User: A glycine in a loop just past a helix leaves its backbone exposed on this target, a transcriptional regulator from Gammaproteobacteria. How does a nanobody meet it?
Target: MTQSVQQQRISKALKKVWKGLTVQQRGEAATAAGTSVEYLRQVLACGRSPGAPMAKSIEKALGGQVTRQQLRPDIFDGDFEPAAPKAQAKEGAK
Starting nanobody: DVQLVESGGGLVQPGGSLRLSCAASESISNVLLMAWYRQGPGEQRELVAVIFSMGTTNYADSVKGRFTISRDNAKNMVYLLMSNLRPEDTAVYYCNRGNEEPWGQGTQVTVSS

A model of the two together, with the target as the first chain:
């Protein structure tokens, strides 16, 4: 169960975001992500790993307050781009 | 998708104020979240403020207490009122509906004496 220092930092950051959301904001975010408030709590506060599509949906629903790289670093770490939007990458970036 | 046009940026002295505007090409009344982001020179785009459909807001720690996000669904507008501006607030500011393509051109804010 003891995780790397990086995993501990990610878990702490996600929990901080969860604690900073009001009950109403939690409901709105869950609805926007297409999930339940309880599932969102498990992901943000309890370390549950979402699938890649759900990680993207949660990021969008919270406006980037959490990122897909934080939620699934095993999947998205190699996809990180410095500062540039992802749609720009379709024009020739690898 | 909705076209978003940012405006209202400019050169301002430290301690000054600006109001940024974001005009949407289509109705935003059904958009669950609108947000402002900014990107400084050589930096990654960062979240500044969000406003949820029910009107509740959240802010990055660096701007809390100085910036106010609002939305006017009837006019399809989102605003960012910036006060007590600092040189570190210098950036191109973007509005978006959830950190999602496409991004607008942005509006430049420069805080310098």
């Amino acid at each position: 169960m003891t995780q790397s220092v990086q995993q501990q930092r990610i878990s702490k950051a996600l929990k901080k975001v969860w604690k900073g959301l009001t009950v109403q904001q939690r409901g709105e975010a869950a609805t926007a992500a297409g999930t339940s408030v309880e599932y969102l709590r498990q992901v943000l506060a309890c370390g549950r790993s979402p699938g890649a599509p759900m990680a993207k949906s949660i990021e969008k629903a919270l406006g980037g307050q959490v990122t897909r790289q934080q939620l699934r670093p095993d999947i998205f770490d190699g996809d990180f781009e410095p500062a540039a939007p992802k749609a720009q990458a379709k024009e020739g970036a690898k | 998708d909705v076209q978003l046009v940012e405006s209202g940026g400019g050169l301002v002295q430290p301690g000054g104020s600006l109001r940024l505007s974001c005009a949407a090409s289509e109705s935003i009344s059904n958009v669950l979240l609108m947000a402002w982001y900014r990107q400084g020179p050589g930096e990654q785009r960062e979240l500044v403020a969000v406003i949820f459909s029910m009107g509740t807001t959240n802010y990055a720690d660096s701007v809390k207490g100085r910036f106010t996000i609002s939305r006017d669904n009837a006019k399809n507008m989102v605003y960012l009122l910036m006060s007590n501006l600092r040189p570190e607030d210098t950036a191109v500011y973007y509005c978006n509906r959830g950190n999602e393509e496409p991004w607008g051109q942005g509006t430049q804010v420069t805080v310098s004496s």

Reply: That glycine is target G63, whose backbone hydrogen-bonds with the binder's framework Y37. Nearby, CDR2 lies against the helix bearing target Q25 and E28, while CDR3 reaches target E59 and K60. Numbering runs sequentially along each chain. Every structure and effect on binding here comes from computation, not experiment.

User: Does the opening round, M54F+G98K+E101W, sacrifice binding strength?

Reply: Yes, predicted strength falls. M54 in CDR2 rests against target Q24 and E28, and G98 in CDR3 grazes target K60. A lysine there could repel K60, but the variant has no reliable pose to check.

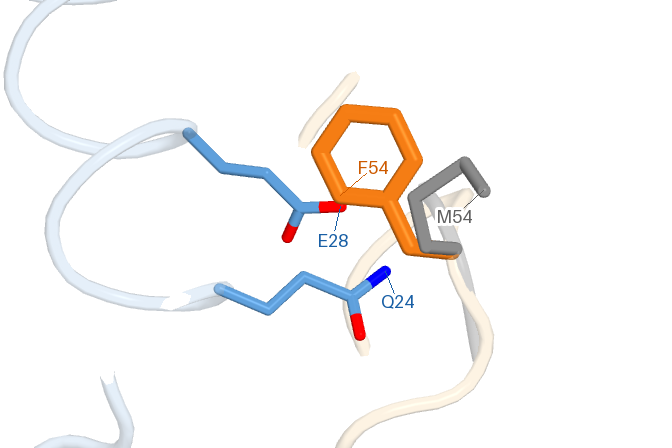
M54F laid onto the earlier pose near target Q24 and E28, with the old side chain gray, the new one orange and target residues blue. Each close-up shows one of several predicted models, with close polar atoms joined by dashes; the text counts only contacts that most of the models share.

User: Is L33T+T56I+N99Y a better binder than the best design so far?

Reply: No, it is predicted to be poorer. L33 in CDR1 covers target L62 and G63, while T56 and N99 hydrogen-bond to target Q25 and E59. Isoleucine cannot replace threonine's hydroxyl, though the uncertain pose leaves the cause open.

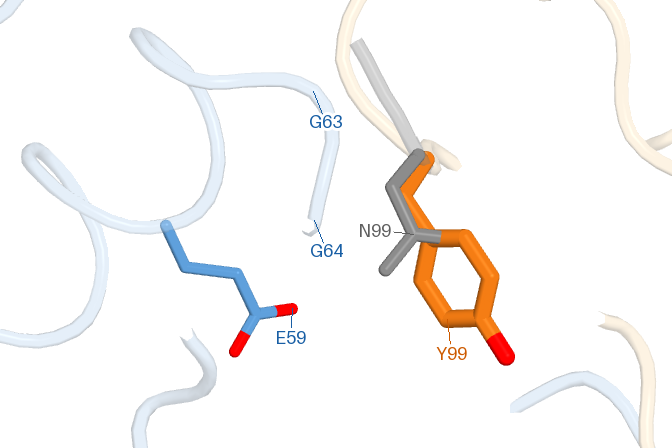
N99Y laid onto the earlier pose near target E59, G63 and G64.

User: Sort L33Y+S53R+G98N: stronger, weaker or no change?

Reply: Weaker, by prediction. S53 hydrogen-bonds to target E28 in the starting design. All three replacements are larger and might crowd the interface, but their placement is unresolved.

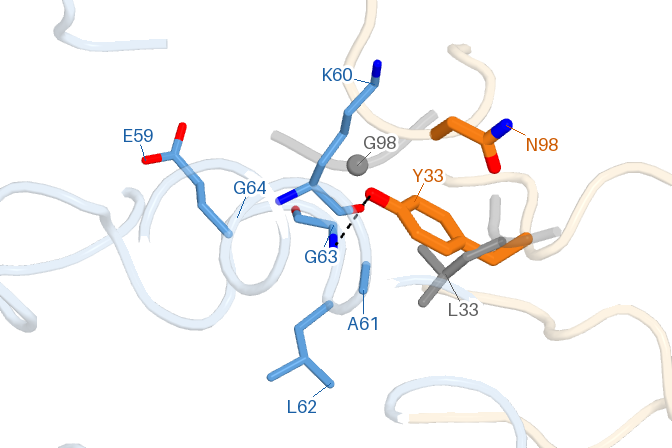
L33Y+G98N beside the target stretch from E59 to G64.

User: Does F52H+S53R+N58Y cost any strength?

Reply: No, predicted strength is roughly preserved. These CDR2 mutations alter F52, which lies on target Q25 and E28, and the hydrogen-bonding S53 and N58, the latter paired with target Q65. No trustworthy pose emerges, so the tie is doubtful and unexplained.

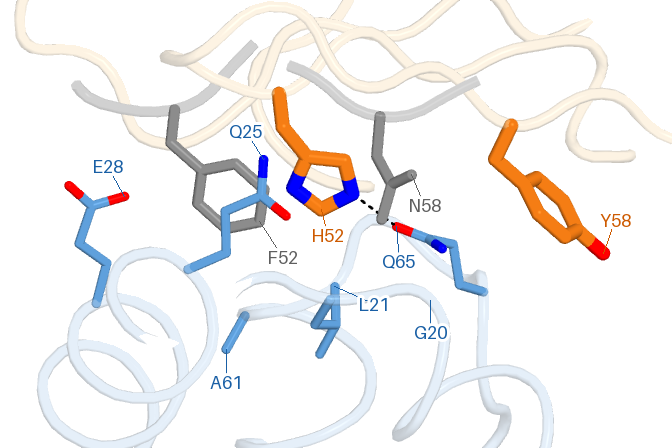
F52H+N58Y with target residues including Q25, E28 and Q65.

User: Does S53V+N58R+E100G make a better binder?

Reply: No, a poorer one is predicted. Valine lacks the hydroxyl that meets target E28, and glycine gives up E100's salt bridge with target K60. Either loss might matter, but the new contacts are unknown.

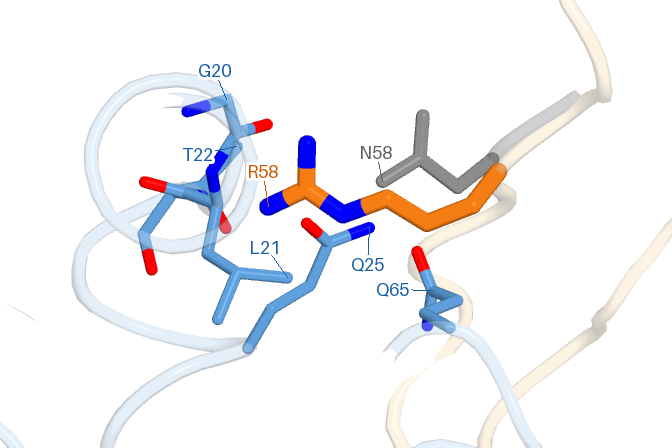
N58R laid onto the earlier pose near target L21, Q25 and Q65.

User: Where does M54D+N58D+E101D belong: stronger, weaker or unchanged?

Reply: Weaker, the model says, with no settled pose. Aspartate at 54 could bring negative charge against target E28, and at 58 it removes an amide that can donate a hydrogen bond to target Q65. Binder E101 has no stable contact to lose.

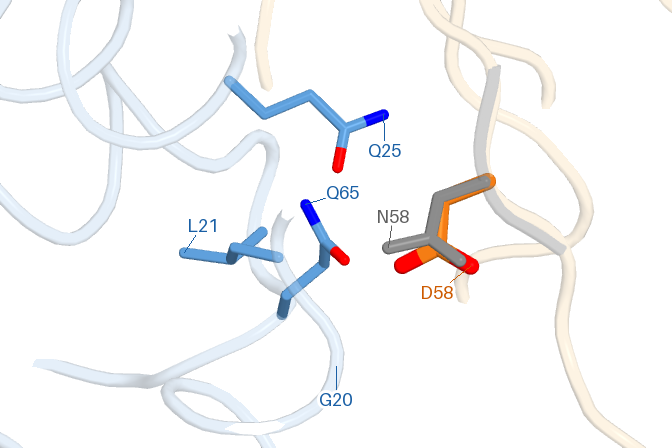
N58D laid onto the earlier pose near target Q25 and Q65.

User: Is strength sacrificed with S53P+T56Y+N58R?

Reply: Yes, computed strength drops. The original side chains hydrogen-bond to target E28, Q25 and Q65, respectively. Proline has no donor and the other replacements are much longer, which may upset that network, although the pose is unclear.

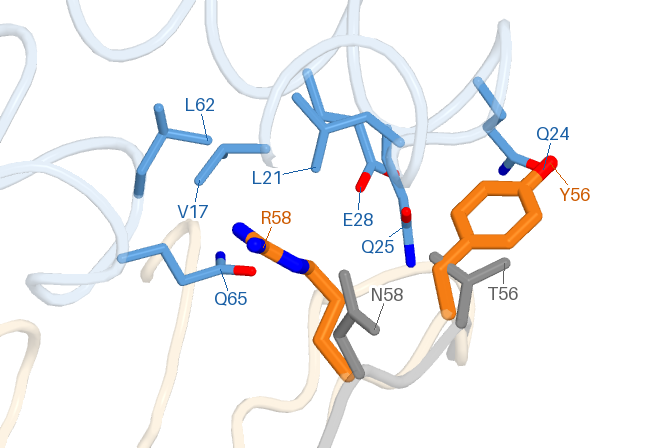
T56Y+N58R laid onto the earlier pose near target Q25, E28 and Q65.

User: Does T56R+N58K+E100R beat the best design so far?

Reply: No, it is expected to bind less well. Long cations replace the partners of target Q25 and Q65, and R100 could turn attraction to target K60 into repulsion. Without a dependable pose, that remains inference.

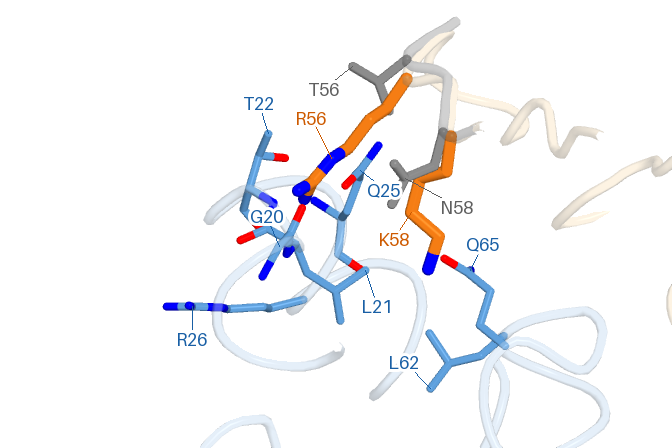
N58K+T56R laid onto the earlier pose near target Q25, R26 and Q65.

User: Stronger, weaker or the same for S53H+M54L+N58S?

Reply: Weaker in the prediction. Both 53 and 54 change shape beside target E28, and serine may be too short to reach target Q65. The model cannot place this variant firmly.

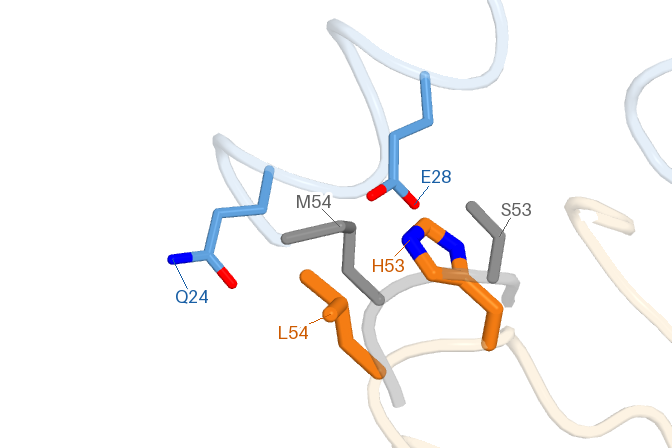
M54L+S53H near target Q24 and E28.

User: Does L33I+M54I+N58D give up strength?

Reply: Yes, modelled binding weakens, and the pose is uncertain. The isoleucines keep hydrophobic character at the positions facing target L62 and Q24, while aspartate charges the partner of target Q65.

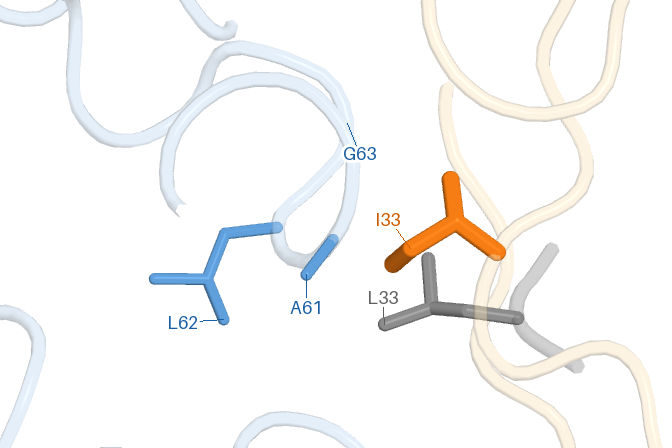
L33I near target A61, L62 and G63.

User: Is L33I+M54I+E101D the better binder?

Reply: No, it is predicted to be on par. In a shifted pose, I33 keeps target G63 but loses L62, and I54 keeps target Q24 but loses E28. Binder R97 leaves the like-charged target K60, perhaps compensating. Since D101 makes no lasting contact, the comparison suggests that N58D hurts in the previous round.

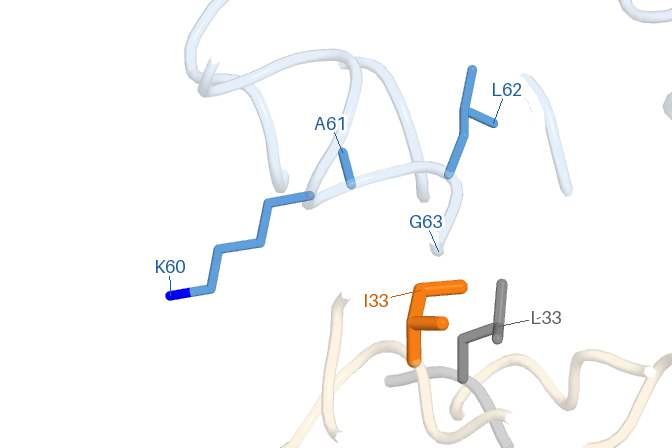
L33I beside target K60, A61, L62 and G63.

User: Which bin for L33E+S53T+E100L?

Reply: Weaker, as computed. Glutamate puts charge where leucine covers target L62, and L100 cannot form a salt bridge with target K60. With no firm pose, neither can be singled out. The starting design remains the best design so far.

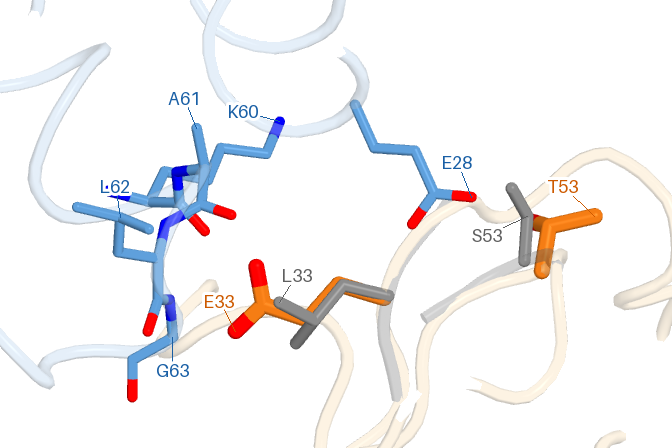
L33E+S53T laid onto the earlier pose near target E28, L62 and G63.

User: Does L33P+M34L+E100T sacrifice strength?

Reply: No, predicted strength improves greatly, and all three mutations carry forward. P33 adds target A61 to the L62 and G63 contacts, and its ring may stiffen CDR1 against that helix end. T100 still touches target K60 without the salt bridge, while L34 has no consistent contact.

The pose moves too. Binder V31 takes over target A32 from binder L32, which now lies against target K60, and binder R97 no longer sits by that lysine. Closer fit and less repulsion may both help, but no mutation is isolated.

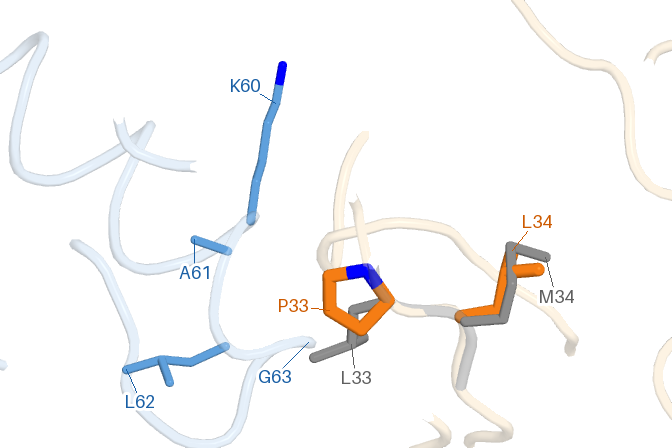
L33P+M34L near target K60 to G63, with the old binder laid onto the new pose.

User: Is F52S+T56D+N99Y better than this new design?

Reply: No, it is predicted to be far poorer. F52 now spans target Q25 and L62, which serine is probably too small to do. The hydrogen-bond partners of target Q25 and E59 also change, and no clear pose remains.

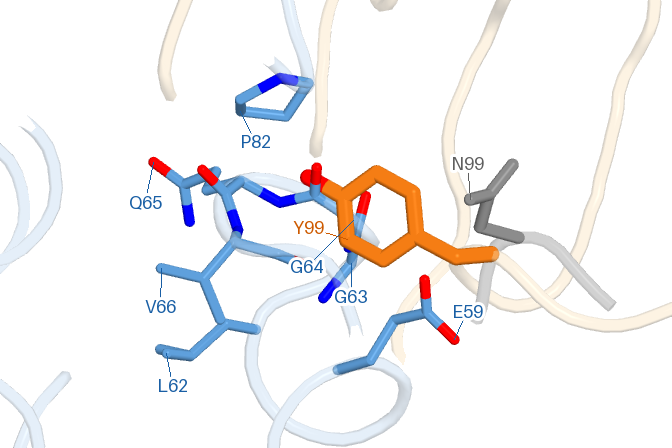
N99Y laid onto the earlier pose near target E59, G64 and Q65.

User: How would you sort F52Y+T57S+G98L?

Reply: Much weaker, by prediction. T57 only brushes target Q25, and G98 skims target E59 and K60. Leucine might not fit there, or tyrosine's hydroxyl might sit badly near target L62, but the unresolved pose cannot distinguish these.

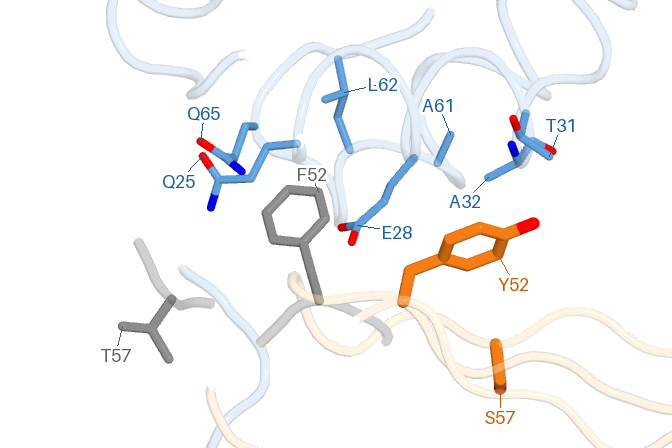
F52Y+T57S with target residues including Q25, E28 and L62.

User: Does L32A+V50D+N58G cost strength?

Reply: Yes, the predicted loss is large. Alanine shortens the side chain lying on target K60. Aspartate charges the position resting on target Q65, and glycine removes a hydrogen bond to it. Both patches plausibly suffer, though the pose is undetermined.

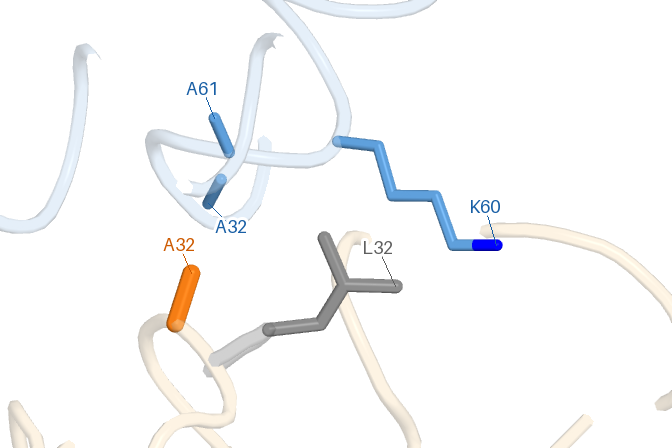
Binder L32A near target A32, K60 and A61.

User: Is V31L+S53D+M54R a better binder than the best design so far?

Reply: Yes, it is predicted to be better, and all three mutations are kept. With a shift in pose, the longer L31 reaches target T31 as well as A32. R54 lies against target E28, as methionine does, and adds a salt bridge. D53, like the serine it replaces, hardly meets E28. The added packing and charge pairing are likely contributors, though they come together.

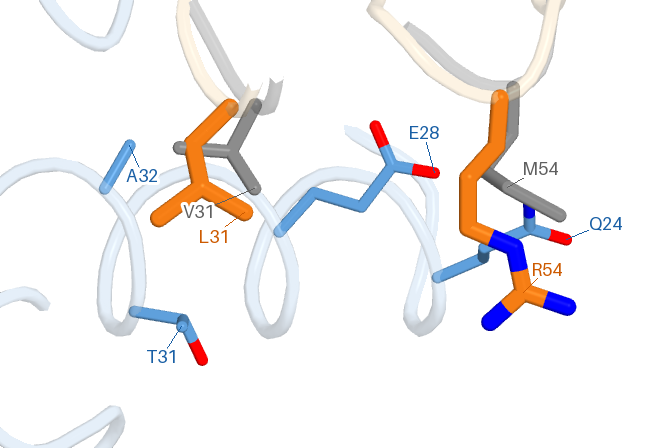
M54R+V31L near target Q24, E28, T31 and A32.

User: Stronger, weaker or unchanged with P33D+V50I+F52E?

Reply: Far weaker in the model, with no reliable pose. P33 and F52 both touch target L62, so two acids would replace its nonpolar cover, and E52 could also repel target E28. Isoleucine at 50, beside target Q65, is chemically milder.

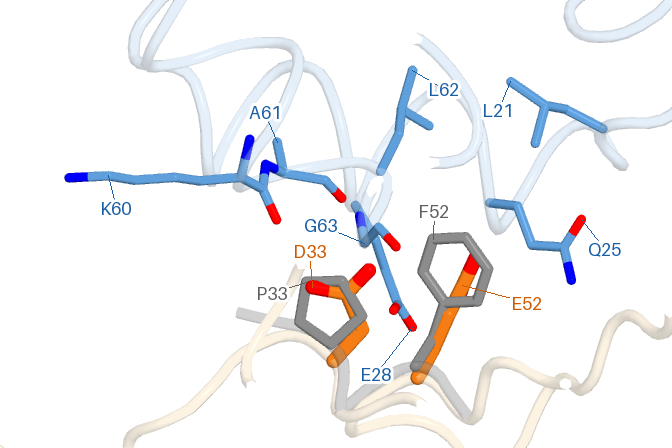
P33D+F52E laid onto the earlier pose near target E28, A61 and L62.

User: Does V50L+T56N+G98A sacrifice strength?

Reply: Yes, predicted strength falls sharply. L50 moves from target Q65 to L62, N56 hydrogen-bonds to target E28 instead of Q25, and A98 presses on target K60. Binder F52 gains target A29 in the shifted pose, but both it and P33 lose target L62, and binder N58 loses its bond to target Q25. The new contacts apparently do not repay those losses.

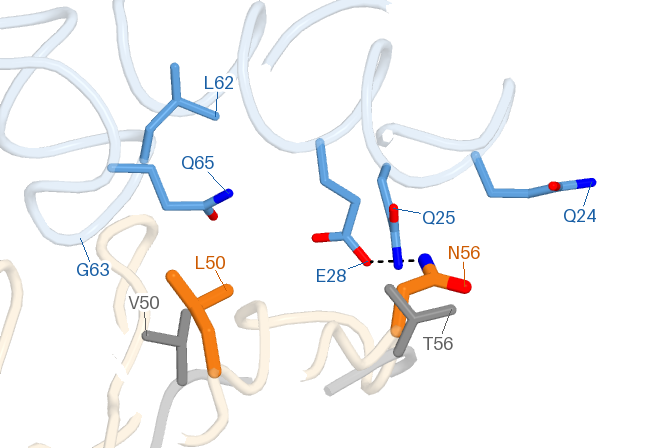
T56N+V50L near target Q25, E28, L62 and Q65.

User: Which design comes out best overall?

Reply: The one carrying V31L+L33P+M34L+S53D+M54R+E100T. It is predicted to bind far better than the start, with a confidently modelled interface.
Final nanobody: DVQLVESGGGLVQPGGSLRLSCAASESISNLLPLAWYRQGPGEQRELVAVIFDRGTTNYADSVKGRFTISRDNAKNMVYLLMSNLRPEDTAVYYCNRGNTEPWGQGTQVTVSS

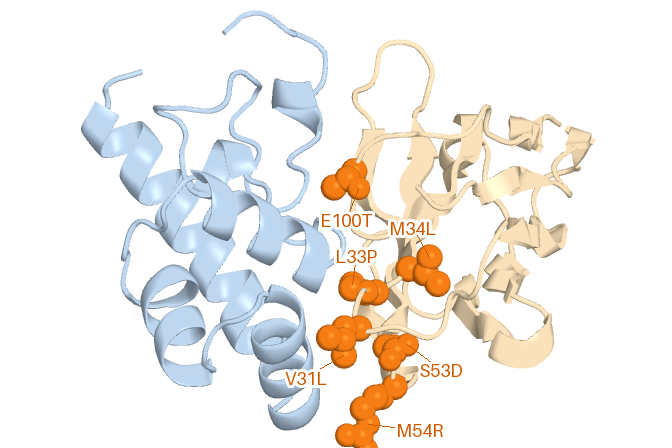
The final complex, with the target pale blue, the binder pale orange and side chains that differ from the start as orange spheres.

User: What does this target want from a binder?

Reply: The predictions favor nonpolar cover for target A61 and L62, supplied by binder P33 and F52, with leucines at 31 and 32 against target T31, A32 and K60. Target E28 suits a positive partner such as R54. Compact, neutral polar side chains serve the other sites, with T56 and N58 bonding to target Q25, N58 to Q65 and N99 to E59. T100 meets target K60 without needing a charge.

In the framework, Y37 holds the backbone of target G63, L47 joins V50 of CDR2 against target Q65, and D61 pairs with target K16. The predictions lean against acids at binder 33, 52 or 58, enlarging G98, and changes that pull the binder off target L62 and Q25. Since the mutations come in groups, these are tendencies rather than rules for single residues.